Designing a minibinder for a MarR family regulator

The target is a MarR family transcriptional regulator from Clostridiaceae. Its largely helical binding site mixes hydrophobic side chains with charged and polar ones.

Target sequence: MKDEYLNDINENLIEFTSLFHSKISKVFRKNIDGEYRCNKNQNRAIMIIGNHDGISPSTLGKYLDMRKGSLTTLIDSLVKKNLVVRDIDNNDRRRYLLSLSSEGKKYMEQEKEKFKEVIKELFDKLDEFEIKSFSENINNVVEIMKKV

Starting binder, 94 residues: MSDSEELKLTFDNLVTLFMLLFFLIDDLFDKIEGSEFAEIISEAEDEEDDEDVAEVIRLYLADKGLEEPFARAFMAVFQEVAEEIERERERERQ

Modelled complex:
């Protein structure tokens, strides 16, 4: 039954979330605490915007799963910080596309470097076979997501 | 177009995935810790019992009606990474 598979997926997501928090998130929290200029939703937005060459607010909202009011407030805060810029959408001049400013790109790269160091330390606990297996499993999930 | 090497998930892709997951999951835990579930989650974490932590997450999401929104946000992280990989593959074909 389709509902049984959906329940299994949901339980796996919850278990993954618990393990991710205990093994990874707690390490990141300790290494990043007190020096943060952006909150967690702002950082998610920066990462998503930076991975696109112009993204609509509607599409960003879908990735963040945010309501329009909260999304507008979030975008305004990032523009005020000079991390995000709005440009008119050439395909629809009633809309804007979002991109990172040069400061926003620099910020995103600095945050990436912090994460890279923590991830390398975590994966040092795994042997080469385990790392390959992990990478292959992630790739399989990604390939399935292309269909959805 | 080279078919001799299949496109693989790069280390940069893994970093992006982990960063997006971290911000999503850490936001969830901030919300749990700011709710009536705060003491229960703290006890489960102190016991280092991942099953108990998972149960608290399950109860929290059900209580707040957030099961589906969280699952959507979680899947959207993987969709963003999948789209980035596809964009990289398209650039390599050109």
């Amino acid at each position: 039954m389709k509902d049984e598979y959906l329940n299994d997926i949901n339980e796996n997501l919850i278990e993954f979330t618990s393990l991710f928090h205990s093994k990874i998130s707690k390490v990141f929290r300790k290494n990043i605490d007190g020096e943060y200029r952006c909150n967690k939703n702002q950082n998610r937005a920066i990462m998503i915007i930076g991975n696109h060459d112009g993204i609509s607010p509607s599409t960003l909202g879908k990735y963040l799963d945010m309501r329009k009011g909260s999304l507008t407030t979030l975008i305004d805060s990032l523009v005020k910080k000079n991390l995000v810029v709005r440009d008119i959408d050439n395909n629809d001049r009633r809309r804007y596309l979002l991109s990172l400013s040069s400061e926003g790109k620099k910020y995103m790269e600095q945050e990436k470097e912090k994460f890279k160091e923590v991830i390398k330390e975590l994966f040092d606990k795994l042997d080469e076979f385990e790392i390959k297996s992990f990478s292959e499993n992630i790739n399989n999930v990604v390939e399935i997501m292309k269909k959805v | 177009m080279s078919d001799s090497e299949e496109l693989k998930l790069t280390f940069d892709n893994l970093v992006t995935l982990f960063m997006l997951l971290f911000f999503l999951i850490d936001d969830l835990f901030d919300k749990i810790e700011g709710s009536e579930f705060a003491e229960i989650i703290s006890e489960a974490e102190d016991e280092e019992d991942d099953e108990d932590v998972a149960e608290v997450i399950r109860l929290y999401l059900a209580d707040k009606g957030l099961e589906e929104p969280f699952a959507r946000a979680f899947m959207a992280v993987f969709q963003e990474v999948a789209e980035e990989i596809e964009r990289e593959r398209e650039r390599e074909r050109q």

Every structure and effect described here comes from computation, not measurement. Each trial edits the template, the best design so far.

1. What is the expected effect of L17S with D50E? Binding is expected to diminish, so the template stands. In binder helix 1, L17 packs on the target's I138, a contact the small, polar serine gives up. In helix 3, E50 keeps aspartate's hydrogen bonds to target S18 and S22. Lost hydrophobic packing is therefore the likelier cause.

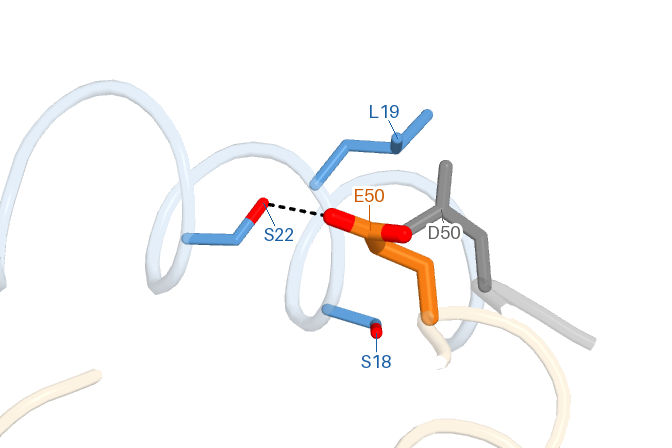
D50E is shown by target S18, L19 and S22, with the old side chain gray, the new one orange and target residues blue. Dashes in these pictures mark polar contacts in a single prediction; some don't hold up in repeat predictions, and the text doesn't count them.

2. Should D27V and A54W be carried forward? No; they are predicted to undermine binding severely. In the template, D27 of helix 1 lies against target K40, and A54 of helix 3 only grazes target I14 and S18. The edited binder cannot be placed reliably, so its contacts are unknown. Tryptophan may be too bulky, or losing an acid beside lysine may matter.

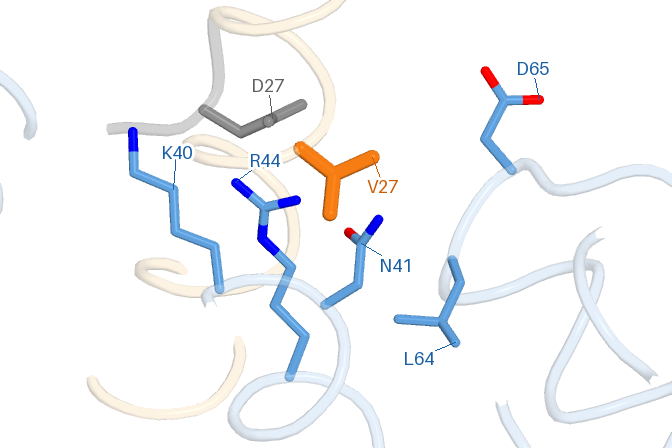
D27V is shown with target K40, N41, R44, L64 and D65.

3. Would F70D with R87S impair recognition of the target? No; predicted recognition stays about level, and the template is unchanged. In helix 4, F70 loses its packing on target T17, and R87 its hydrogen bond to the backbone of target N51. Both contacts may be dispensable, or new packing elsewhere may compensate.

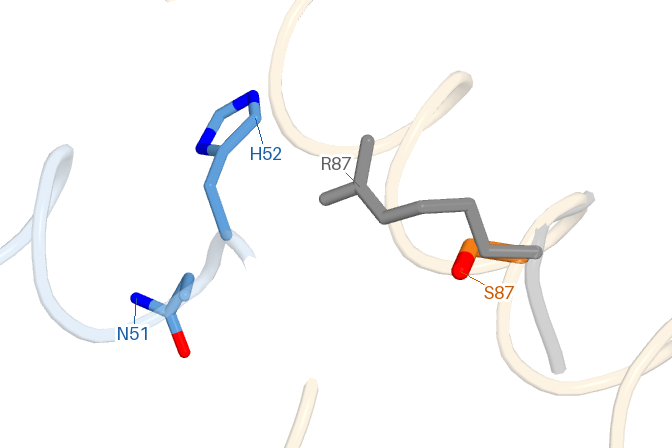
R87S is shown with target N51 and H52.

4. How are L20Y and R89D expected to affect binding? They are expected to enhance it, and both enter the template. In helix 1, L20 packs on target M47; tyrosine keeps that contact, reaches I48 and hydrogen-bonds to N51. In helix 4, D89 gives up arginine's salt bridge to target E143 but removes a positive charge near K146. Either edit could account for the gain.

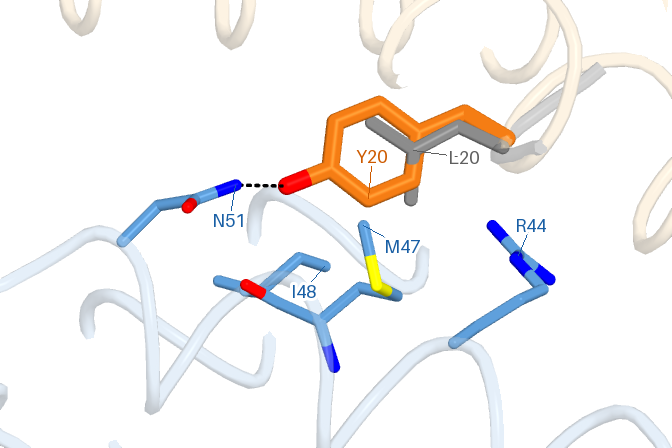
L20Y is shown with target R44, M47, I48 and N51.

5. Do F18V and F23Y belong in the next template? No; modelled binding falls sharply. In helix 1, F18 nestles among the target's F20, I24, I119 and F134, whereas valine reaches only F28 and I119. Binder Y23 still packs on target N43 and R44 and adds F115. An underfilled hydrophobic pocket is plausible, though the added hydroxyl may also cost something.

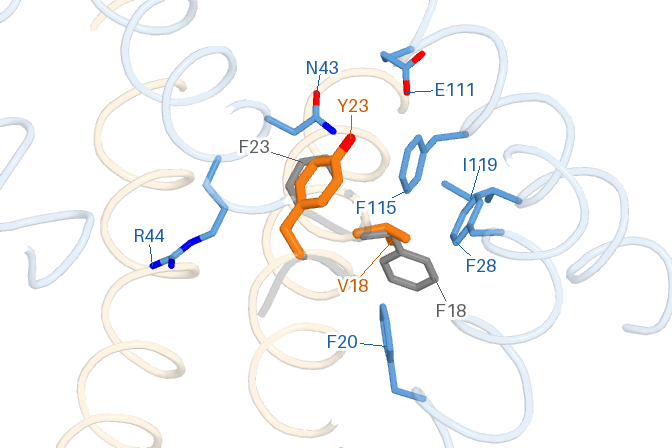
F18V and F23Y are shown with target F20, F28, N43, R44, F115 and I119.

6. Would recognition suffer with F18E and D26N? Yes; it is predicted to weaken, and both are dropped. Glutamate brings a charge to the same hydrophobic pocket and retains only target I119. Further along helix 1, N26 trades salt bridges with target R29 and K40 for a hydrogen bond to R29. Both changes plausibly hurt.

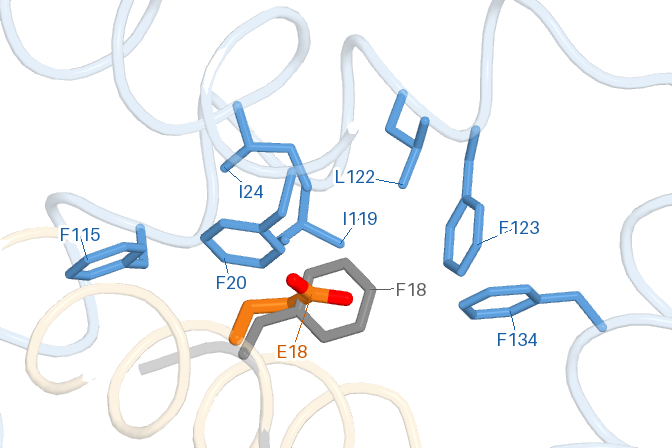
F18E is shown with target F20, I24, F115, I119, L122, F123 and F134.

7. What should be expected of D12Y with V15I? Predicted binding hardly moves, so neither is kept. In helix 1, D12 only brushes target K116 here, and tyrosine only brushes K112. Isoleucine packs on target K116 and I119 just as V15 does, suggesting room for an extra carbon but no reward for it.

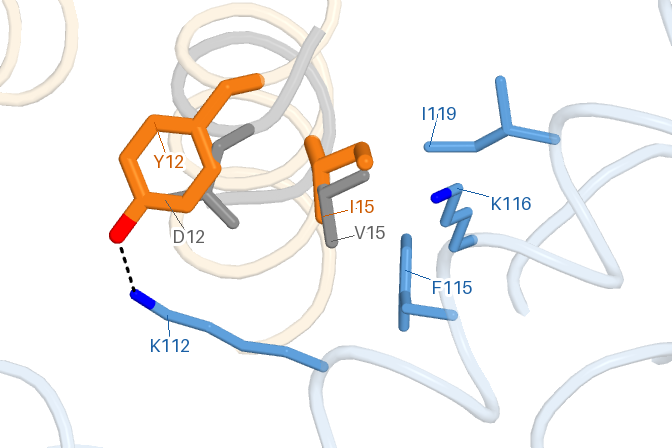
V15I and D12Y are shown with target K112, F115, K116 and I119.

8. Should M1S and E84L go forward? Yes; they boost predicted binding and join the template. Binder residue 1, in a loop, makes no lasting target contact in either form. In helix 4, leucine packs on target N51, as E84 does. The contacts do not explain the gain, though leucine may stabilize the helix or be easier to bury than a charge.

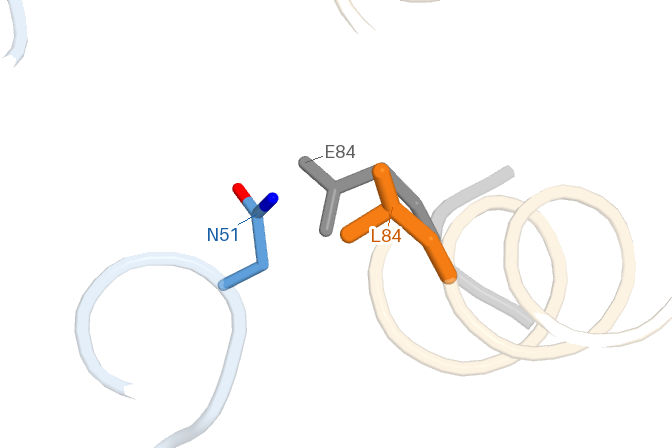
E84L is shown with target N51.

9. Would F18W with L84M impair recognition? Yes, according to the prediction, so the template stays. Tryptophan keeps all of binder F18's pocket contacts and adds target F16, while M84 loses leucine's hold on target N51. The larger ring may crowd the pocket, or the loss at position 84 may be responsible.

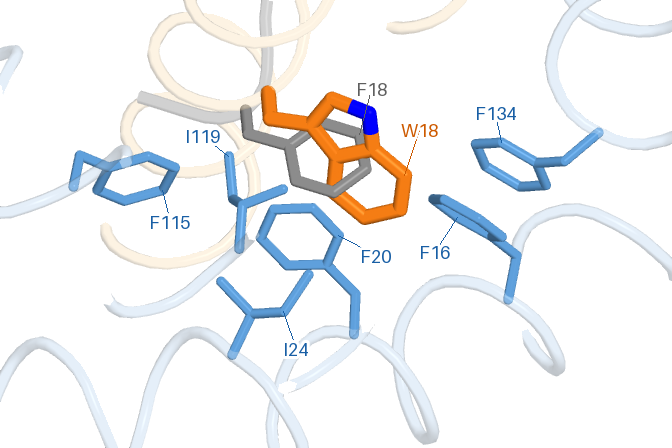
F18W is shown with target F16, F20, I24, F115, I119 and F134.

10. What is the expected effect of F74Y with A76S? Little change in binding is expected, and the template stands. In helix 4, Y74 preserves phenylalanine's packing on target L13 and F16 and adds a hydrogen bond to T17. Binder residue 76 has no persistent target contact either way. The new bond may merely replace one to water.

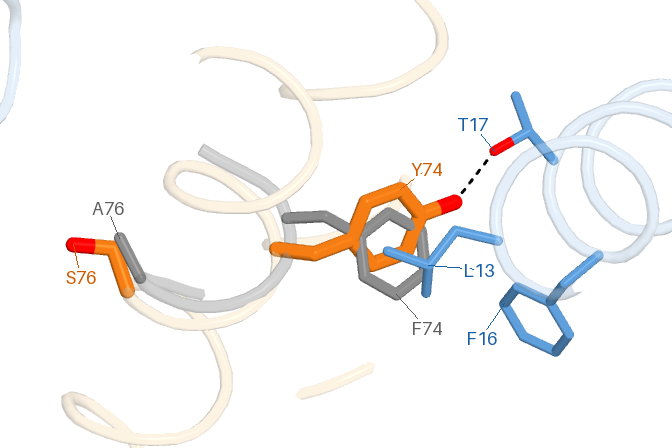
F74Y and A76S are shown with target L13, F16 and T17.

11. Are E6R and I57V worth adopting? They are optional, since predicted binding is about the same, and neither is taken. In the binder's opening loop, R6 hydrogen-bonds to target N140, where glutamate has no regular partner. In helix 3, shortening I57 keeps target I14 but loses T17 and S18. These changes may cancel, or both may be minor.

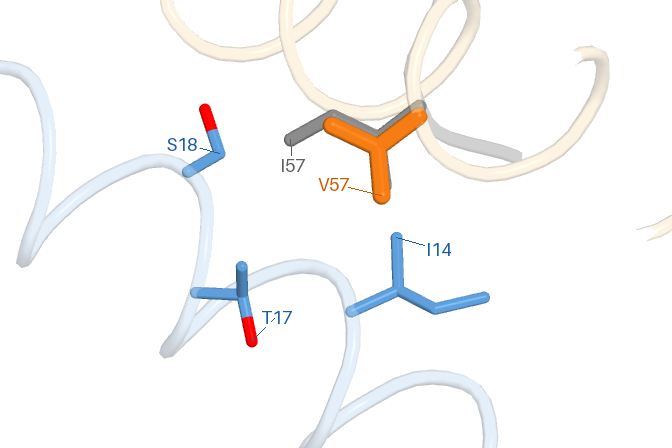
I57V is shown with target I14, T17 and S18.

12. Would R58D with A82Y harm recognition? Yes; the predicted loss is large, and both are discarded. In helix 3, residue 58 packs on target I14 before and after. In helix 4, tyrosine adds target V142 to alanine's contact with K146. Elsewhere, binder R91 loses its salt bridge to target D53. The contacts explain little, but the ring may crowd the helix, or the reversed charge may be repelled by nearby target E11.

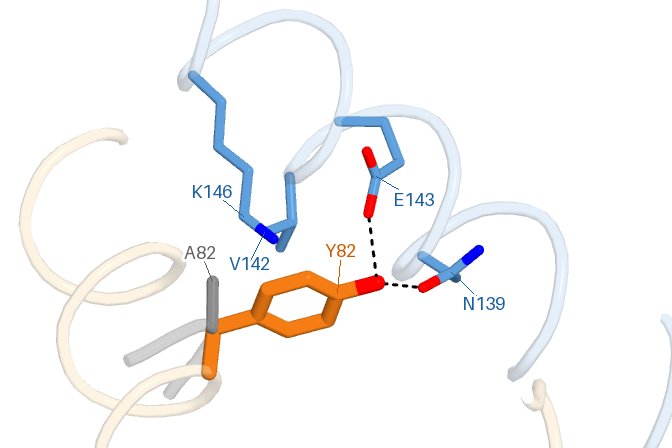
A82Y is shown with target N139, V142, E143 and K146.

13. How is binding expected to respond to L17K with F22Y? It is expected to fall steeply, leaving the template in place. In helix 1, K17 still touches target I138 and adds a hydrogen bond to N139. Binder Y22 retains phenylalanine's contacts with target F20, S25, F28 and F115. Burying a charge or a hydroxyl against hydrophobic surface may be the cost, and the first would agree with the outcome for L17S.

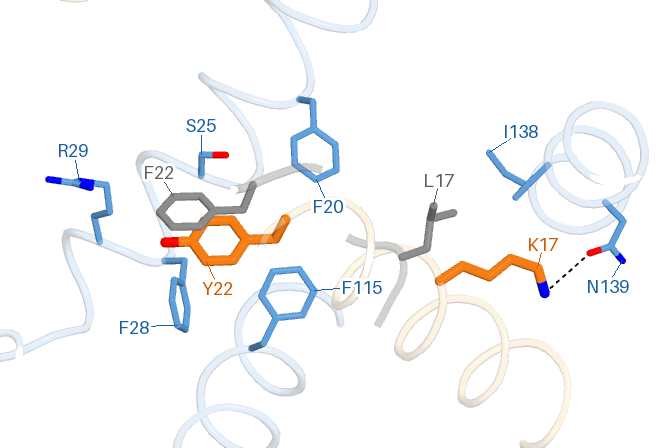
F22Y and L17K are shown with target F20, S25, F28, R29, F115, I138 and N139.

14. Should F23L and A71G be kept? No; they undermine predicted binding. In helix 1, leucine holds target R44 and M47 but loses F23's contact with N43, and binder Y20 slips off target I48. In helix 4, residue 71 skims target L13 either way, though glycine tends to loosen helices. Poorer packing or a less stable helix could be responsible.

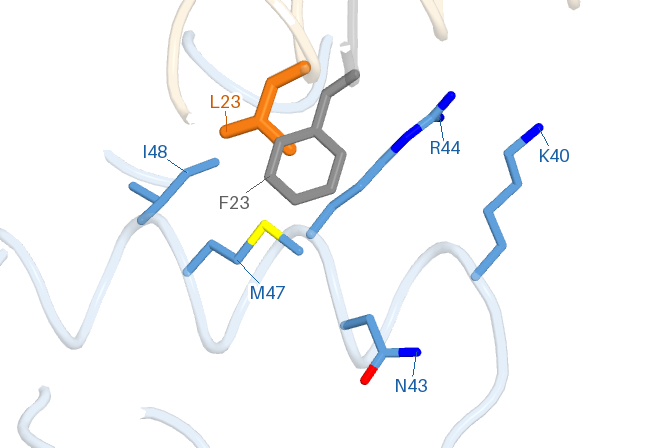
F23L is shown with target K40, N43, R44, M47 and I48.

15. Would L7A with E45L impair recognition? No; computed recognition holds roughly steady, and the template is retained. Alanine loosens the packing of the binder's loop residue L7 on target E143. In helix 2, leucine cannot form E45's hydrogen bond to target H21. Both contacts appear peripheral.

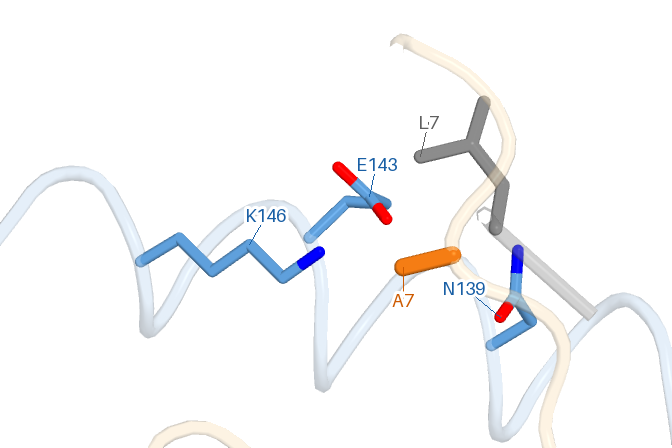
L7A is shown with target N139, E143 and K146.

The best design comes from trial 8 and carries M1S, L20Y, E84L and R89D. Its predicted binding is far better than the starting binder's, and its interface is modelled with confidence.

Final binder: SSDSEELKLTFDNLVTLFMYLFFLIDDLFDKIEGSEFAEIISEAEDEEDDEDVAEVIRLYLADKGLEEPFARAFMAVFQEVAELIEREDERERQ

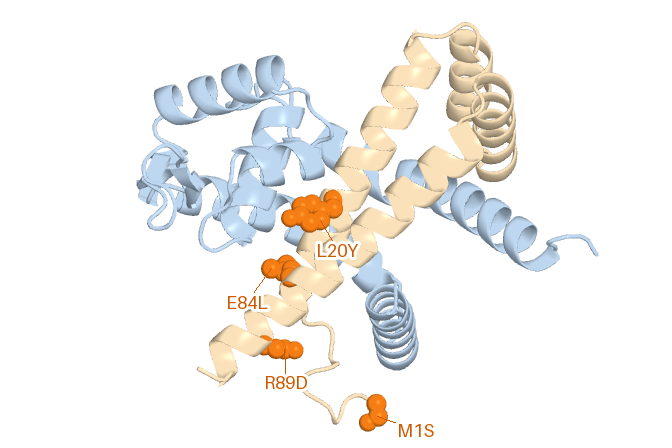
The whole final complex is shown with the target pale blue, the binder pale orange and side chains that differ from the start as orange spheres.

What does this target want from a binder? Since the edits come in pairs, single-position preferences are inferences. The predictions favor a hydrophobic face on binder helix 1: leucine at 17 against target I138, phenylalanine at 18 among target F20, I24, F115, I119 and F134, and phenylalanines at 22 and 23 against target F28 and R44, respectively. They also favor tyrosine at binder position 20, reaching target I48 and N51, and acids at 26 and 30, facing target R29 and K40. On helix 4, the favored design has leucine at 84 beside target N51 and aspartate at 89.

The predictions argue against polar or charged replacements at binder positions 17 and 18, and against resizing or hydroxylating the three phenylalanines. They also suggest caution with large rings at 54 and 82 and glycine at 71. Extra contacts alone are no guarantee of better predicted binding.